User: The target is bacterial 6-carboxy-5,6,7,8-tetrahydropterin synthase.

Target sequence: MLIEKEYKFYAAHRNEELQDKCSNIHGHRYGLKCSFEVERNGSISTLFGEFDDKVEPLIKQKYDHGMLLNIHDPLLQSLNDHMERTGENLKLKLMNGPTSVENLAFMLFTEITELGFRLVRLDVRETDSSVVTYTIADWNHDRETVFRDQSPCSIEPIPSQLS

Starting minibinder: MSRRRDVIELRAGLSFTVYLVAFYNVDDDGSSPPRRRYLIFVNLNNVQEMKRLSEAQFRRIKRLVEKYKRLGRLSRSERRRFYNELVEALR

Predicted complex (target, then binder):
């Protein structure tokens, strides 16, 4: 049996590789629809509470009112410089790669699954007209790719300079 | 001179990821020698922490991360050892 739960959060991001308005920092109200596989046992109302008690804090604490940021985005240096100079804490959710909806879906699917639920489908809505359907099959494929890509491959010289 | 950014990722498990980031900015407005900055980001059990590293910490942690990356997928005991060594290196 499937149970569907909806969540939402507001976050900023940018597509730093584009040369249009999407390359500026902008915000979305992200909509999430989670489909959980559950066994019938007569306690469905209790299960709704467990989903909200665990998933809602994850969304509110890690995502909501934050900025999704590719760890390779040169803006990270400027934001870190600002935080160190002022003592301000900016809420950054870092991603290893573009802050695209599909990469966000992988990260959310992983984090929600780690809460102990059998998530089988996650729909991520970035705009009124844009929805990505992300399934457990997609997640299994992507997590195998992630582990396969852990081989040492980013060997670049680190410049050594002394003043 | 081009800007360089090295990012080293270790996914020690599905809920345990470490990023090491080094910023290599060589185009400062002539105010001083280019500065290197080193950060670590740790995602563990849905907790994300970011910390600035000294160069010595970065070098030590980089060797640690590269050691464990060579193992491929980490066993449970290897993840525990990596975590303990990482915590020690962050002191």
């Amino acid at each position: 049996m499937l149970i569907e739960k909806e969540y939402k959060f507001y976050a900023a991001h940018r597509n730093e590789e584009l040369q249009d308005k999407c390359s500026n920092i902008h915000g979305h109200r992200y909509g999430l629809k989670c489909s959980f596989e559950v066994e019938r046992n007569g306690s469905i109302s209790t299960l709704f509470g467990e989903f909200d008690d665990k998933v809602e804090p994850l969304i509110k604490q890690k995502y909501d009112h934050g900025m999704l940021l590719n760890i390779h985005d040169p803006l990270l240096q400027s934001l870190n410089d600002h935080m160190e100079r002022t003592g301000e804490n900016l809420k950054l959710k870092l991603m290893n790669g573009p802050t695209s909806v599909e990469n966000l879906a992988f990260m959310l699917f992983t984090e929600i699954t780690e809460l102990g639920f059998r998530l089988v489908r996650l729909d991520v809505r970035e705009t009124d007209s844009s929805v990505v359907t992300y399934t457990i099959a997609d997640w299994n494929h992507d997590r195998e790719t992630v582990f396969r890509d852990q081989s040492p491959c980013s060997i670049e010289p680190i410049p050594s300079q002394l003043s | 001179m081009s800007r360089r950014r090295d990012v080293i990722e270790l996914r020690a498990g599905l809920s345990f990821t470490v990023y090491l980031v080094a910023f290599y900015n060589v185009d400062d407005d002539g105010s001083s020698p280019p500065r290197r900055r080193y950060l670590i980001f740790v995602n563990l059990n849905n907790v994300q922490e970011m910390k600035r590293l000294s160069e010595a910490q970065f070098r030590r942690i980089k060797r640690l991360v590269e050691k464990y990356k060579r193992l491929g997928r980490l066993s449970r005991s290897e993840r525990r050892r990596f975590y303990n060594e990482l915590v020690e290196a962050l002191r």

Model: Every structure and effect on binding here is a computed prediction, presumably a reasonable guess but not a measurement.

User: What does Y38F do in the binder's third strand?

Model: Y38 has no assignable contacts, because the starting design cannot be placed reliably on the target. Predicted binding is unchanged. Placement stays uncertain without the hydroxyl, and the start remains the running best.

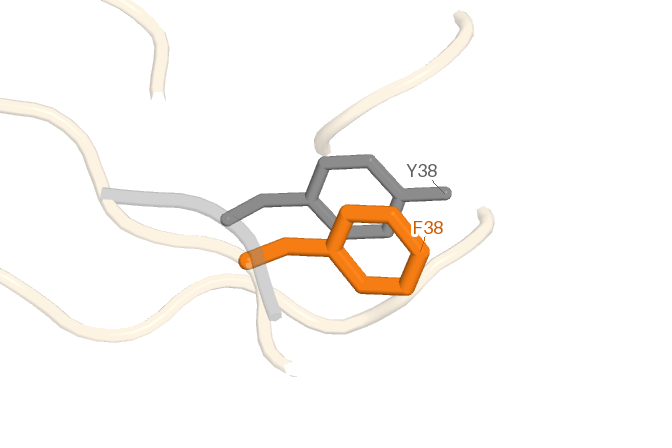
Y38F is shown with the old side chain gray and the new one orange; target residues, blue elsewhere, are too distant to draw. These views use one predicted model apiece and draw its polar contacts as dashes; the description keeps to bonds found in a majority of the models.

User: What about L10K in the first strand?

Model: L10 likewise has no known partner. The mutant ranks lower. It has no dependable pose either, so contacts cannot explain the cost of this charge.

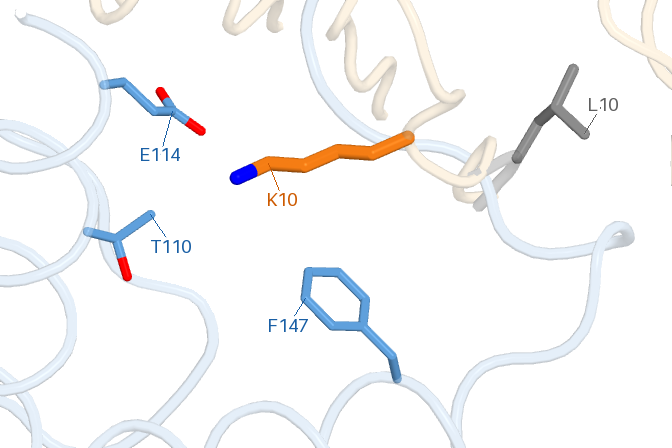
L10K is shown near target T110, E114 and F147, with the old binder laid onto the new pose.

User: And F23Y, K62I and R73D together?

Model: These sit in the second strand, first helix and a loop, with no established contacts. Predicted binding is reduced. The pose remains unresolved, and no single replacement can be blamed.

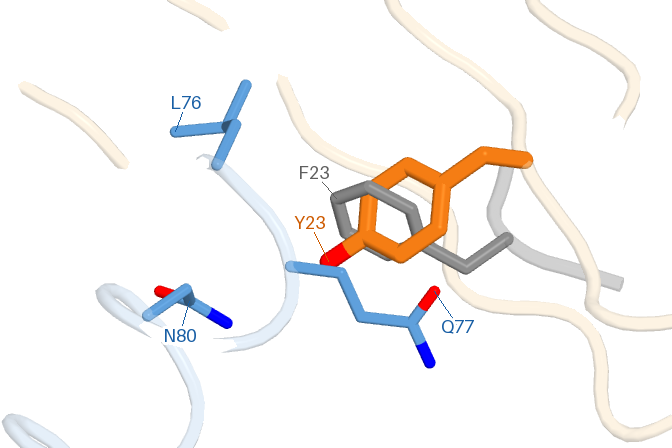
F23Y appears beside target L76, Q77 and N80.

User: How does F41L fare?

Model: The partners of F41, in the third strand, are unknown at this stage. Leucine ranks lower, for reasons that the uncertain placement leaves open.

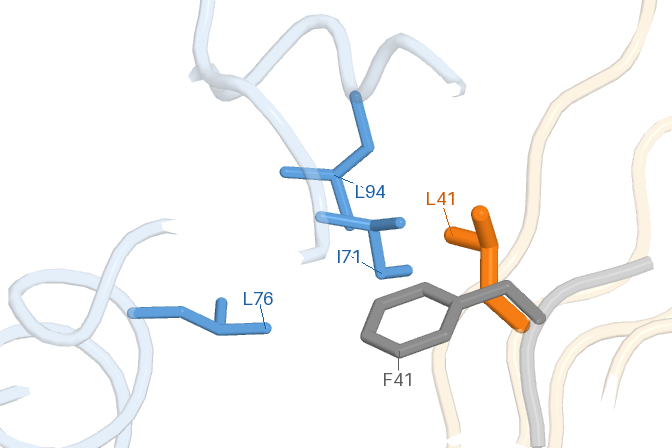
F41L is drawn with target I71, L76 and L94.

User: What happens with A12E, L39A and R73Y?

Model: Loop residues A12 and R73 and third-strand L39 have no defined contacts. This combination reduces predicted binding, again without a trustworthy pose to interpret.

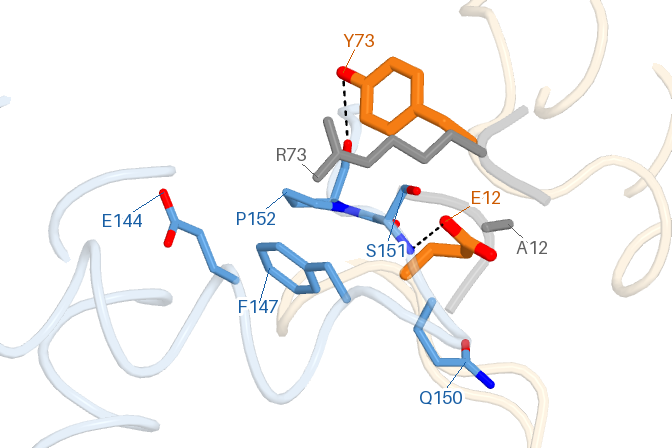
R73Y and A12E appear with target E144, F147 and Q150.

User: And R5H, D6E and A12V?

Model: First-strand R5 and D6, like A12, have no settled partners. The mutant ranks far higher and becomes the running best. The binder now adopts a defined pose, with H5 hydrogen-bonding to the backbone of target I71 and resting against target H72 and L76. Binder E6 and V12 make no consistent contact. Histidine's compact, polar ring plausibly suits this patch, though its effect is not isolated.

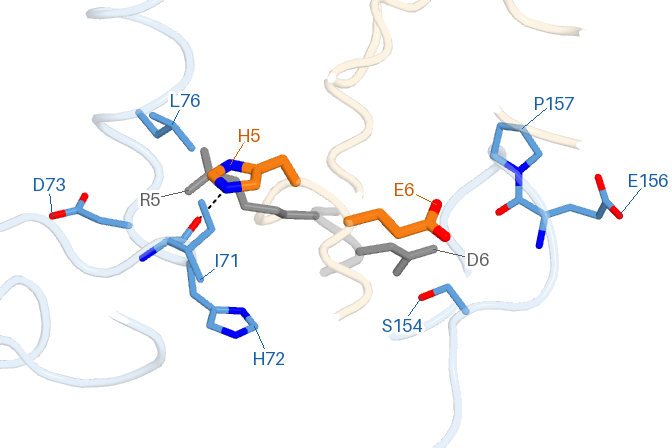
R5H and D6E are shown with target I71, H72, D73 and L76.

User: With those carried forward, what does L14S do?

Model: Loop residue L14 lies against target W139, R143 and F147. Predicted binding is reduced. Serine hydrogen-bonds to target E114 instead, the pose shifts, and binder R4 loses its salt bridge to target E17. A small polar group probably cannot replace leucine's cover of the aromatic patch.

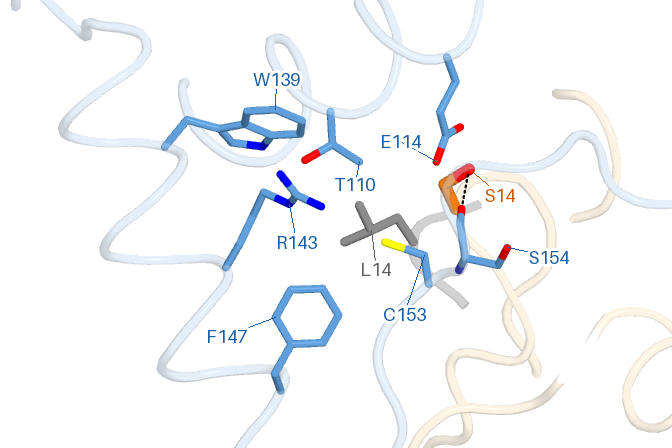
L14S is drawn among target E114, W139, R143 and F147.

User: What about V7G?

Model: V7, in the first strand, touches target I71 and H72. The mutant ranks far lower and can no longer be placed reliably. Glycine removes the side chain and favors strands much less than valine, so both packing and local structure may suffer.

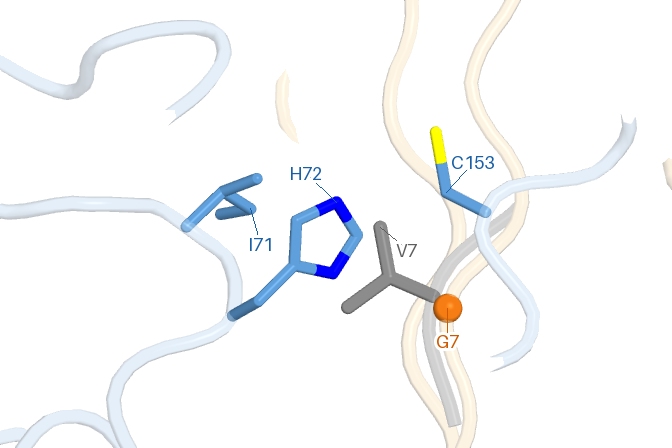
V7G appears with target I71, H72 and C153.

User: How does R36A compare?

Model: Third-strand R36 has no persistent target contact in the running best. Predicted binding is essentially unchanged, and the replacement is not kept. Alanine makes no contact either. The pose shifts, and binder R4 and Y24 lose polar links to the target, suggesting that those links matter little here.

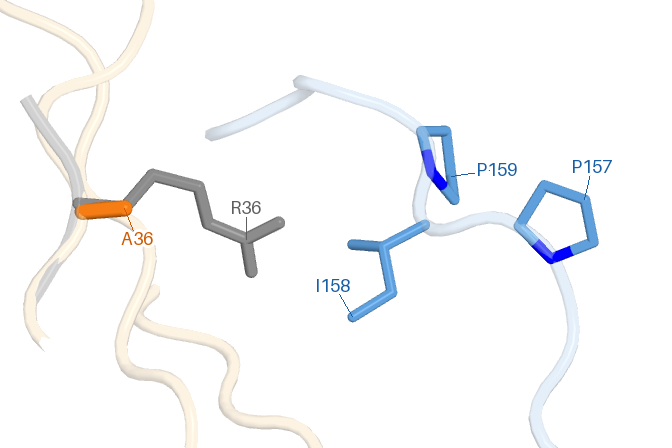
R36A is shown near target P157, I158 and P159.

User: What do Y19F, F41Y and Q48F do?

Model: Second-strand Y19 touches target I71 and N96, and F41 touches target I71 and L94. Loop residue Q48 meets target L94 and hydrogen-bonds to the backbone of target L92. The mutant ranks about level, so the running best stands. F19 keeps the same partners, Y41 bonds to the target backbone at L92 and L94, and F48 loses contact. Gains and losses may cancel.

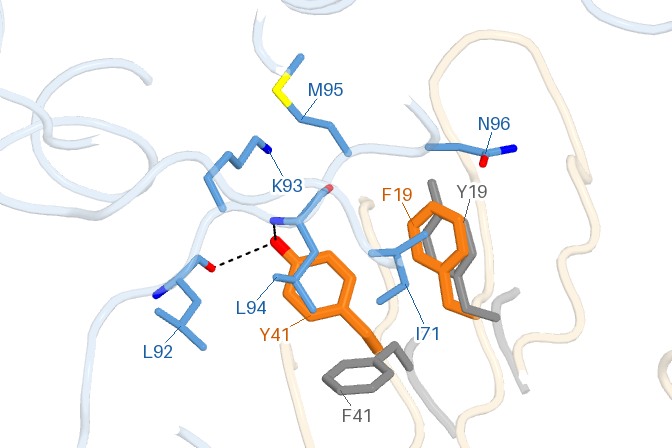
Y19F and F41Y appear with target I71, L92, L94 and N96.

User: And F23L, F41L and R73M?

Model: F23 rests on target L76, Q77 and N80, and F41 on target I71 and L94. R73 forms a salt bridge with target E144 and touches target F147. Predicted binding is greatly reduced, and the defined pose disappears. Losing two aromatic rings and a charge may undermine several patches at once, though their shares cannot be separated.

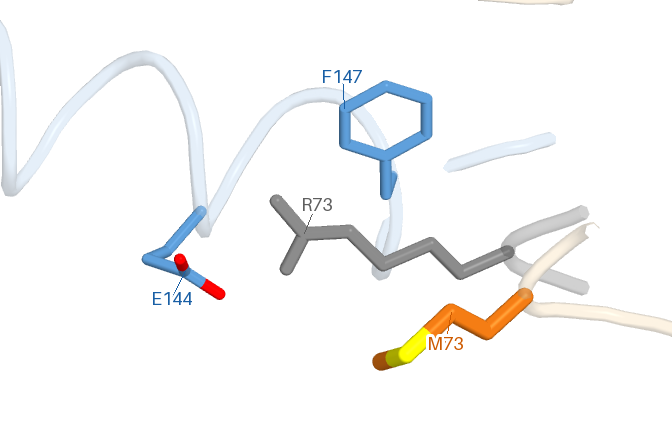
R73M is shown near target E144 and F147, with the mutant laid onto the earlier pose.

User: What does V42E do?

Model: V42, in the third strand, has no regular target partner. Predicted binding is greatly improved, making this the running best. Glutamate forms a salt bridge with target K62, despite the like charge of target E111 nearby. The pose shifts: binder Y19 bonds to the backbone of target N96, and binder R36 engages target N80 and D81. The new charge pair and the repositioning probably both help.

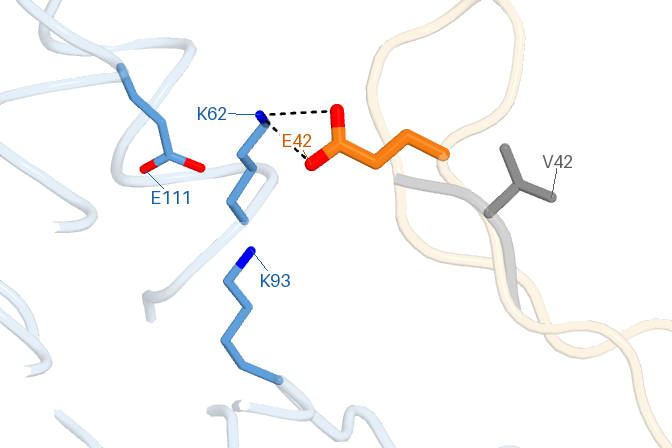
V42E appears with target K62, K93 and E111, with the old binder laid onto the new pose.

User: From there, what about R4K, L10Q and Y19F?

Model: First-strand R4 bonds to the backbone of target H72, L10 grazes target Q150, and Y19 has its bond to target N96. The mutant ranks lower. In a shifted pose, K4 only brushes target Q77, Q10 has no stable partner, and F19 keeps its packing but loses the bond. The hydroxyl may matter now that it has a partner, but the other replacements cloud that inference.

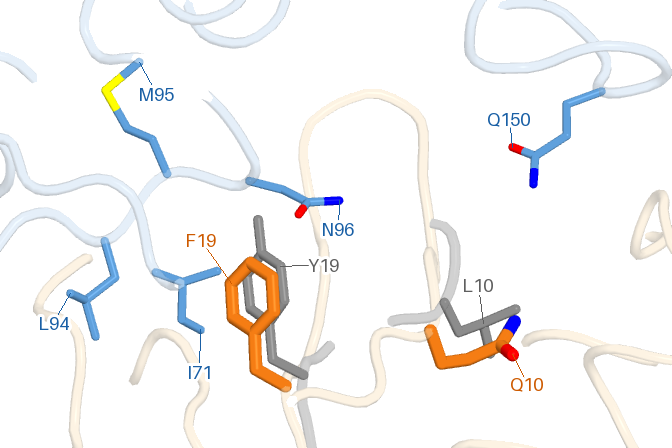
Y19F and L10Q are drawn with target I71, N96 and Q150.

User: How do the loop replacements L14H, S15K and G72Q fare?

Model: L14 touches target R143, S15 hydrogen-bonds to target E114, and the backbone of G72 bonds to target Q150. Predicted binding is sharply reduced. The pose moves, H14 lies against target D149 and Q150, K15 touches target E114 without the bond, and Q72 loses contact. These loops may tolerate the new side chains poorly, though none is tested alone.

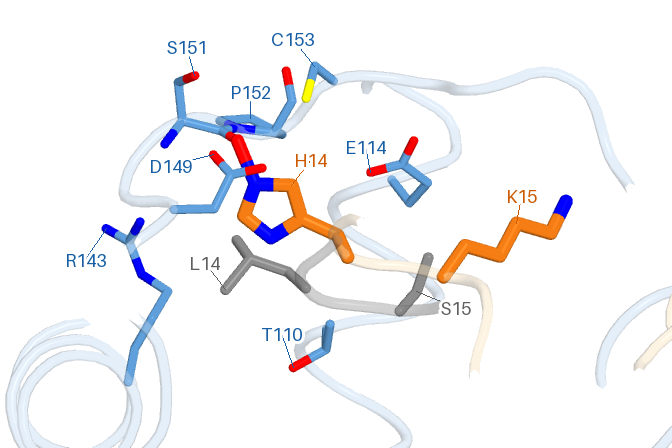
L14H and S15K appear with target E114, R143 and D149.

User: What about T17V?

Model: Second-strand T17 makes no sustained target contact. The mutant ranks higher and becomes the running best. Valine makes none either, but binder L14 regains target W139, while binder E42 and N43 add contacts with target K62. The benefit looks indirect, perhaps because a nonpolar side chain of similar shape steadies the sheet.

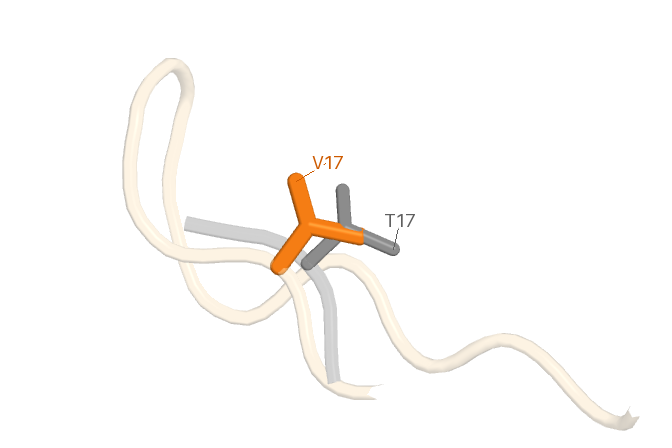
T17V is shown with no target residue close enough to draw.

User: And L10Q, R11F and I40F?

Model: L10 skims target Q150. Its neighbor R11 lies along target V146 and F147 and bonds through its backbone to target Q150, while third-strand I40 touches target L94. Predicted binding is reduced. F40 still meets target L94, but Q10 and F11 make only glancing contacts, and the shifted pose separates binder E9 from target N96. Losing arginine's long, flexible reach is one possible cause.

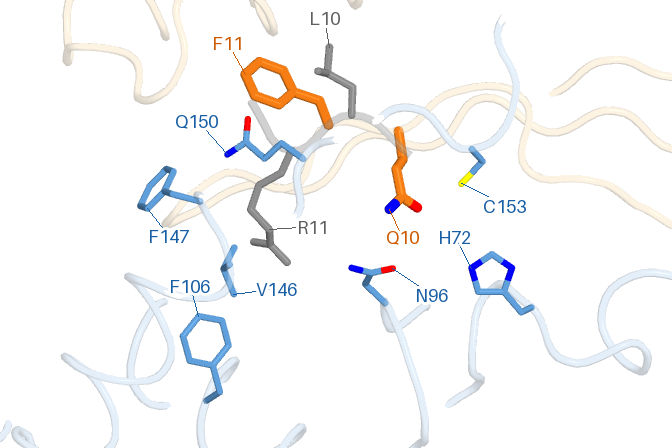
R11F and L10Q are drawn with target N96, V146, F147 and Q150.

User: What happens with S32R, Q48L and R79K?

Model: S32 in a loop and R79 in the second helix have no lasting target contacts, while Q48 touches target L94 and bonds to its backbone. Predicted binding is about unchanged, so the running best stays. L48 gives up the bond and nestles against target L92 and L94, possibly an even trade. R32 and K79 remain unengaged.

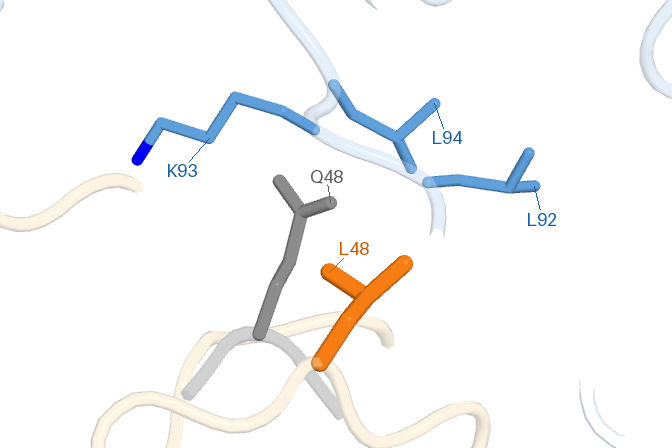
Q48L appears beside target L92, K93 and L94.

User: Which design is best overall?

Model: The design carrying R5H, D6E, A12V, T17V and V42E ranks far higher than the start and has a confidently predicted interface.

Its sequence: MSRRHEVIELRVGLSFVVYLVAFYNVDDDGSSPPRRRYLIFENLNNVQEMKRLSEAQFRRIKRLVEKYKRLGRLSRSERRRFYNELVEALR

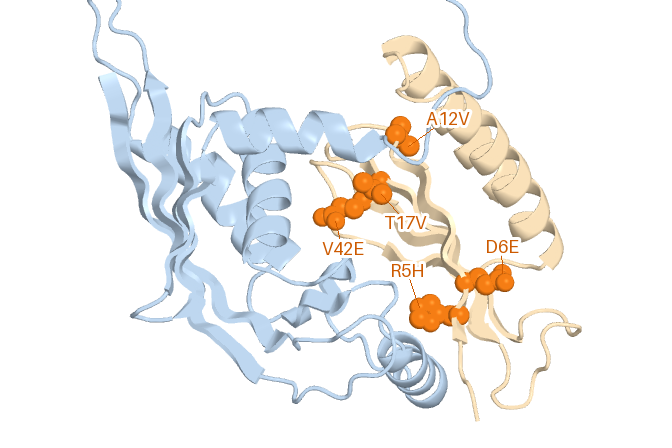
The whole complex shows the target in pale blue and the binder in pale orange, with side chains that differ from the start as orange spheres.

User: What does this target want from a binder?

Model: The predictions favor covering target I71, H72 and L76 with a polar ring and a branched nonpolar side chain, as binder H5 and V7 do. Aromatic Y19 and F23 extend that surface toward target N96 and N80. The clearest single gains come from an acid at binder position 42, facing target K62 and K93, and valine at position 17, which seems to act indirectly.

Around target W139, R143 and F147, the predictions favor leucine at binder position 14, with R11 and R73 also reaching target F147. Small binder residues S15 and G72 supply hydrogen bonds to target E114 and Q150. Support for binder positions 5, 11, 15, 19, 23, 72 and 73 comes from contacts and combined replacements, so it is less certain.

Binder position 48 appears tolerant. The predictions disfavor glycine at 7, polar residues at 14, and stripping the rings from 23 and 41 together with the charge from 73.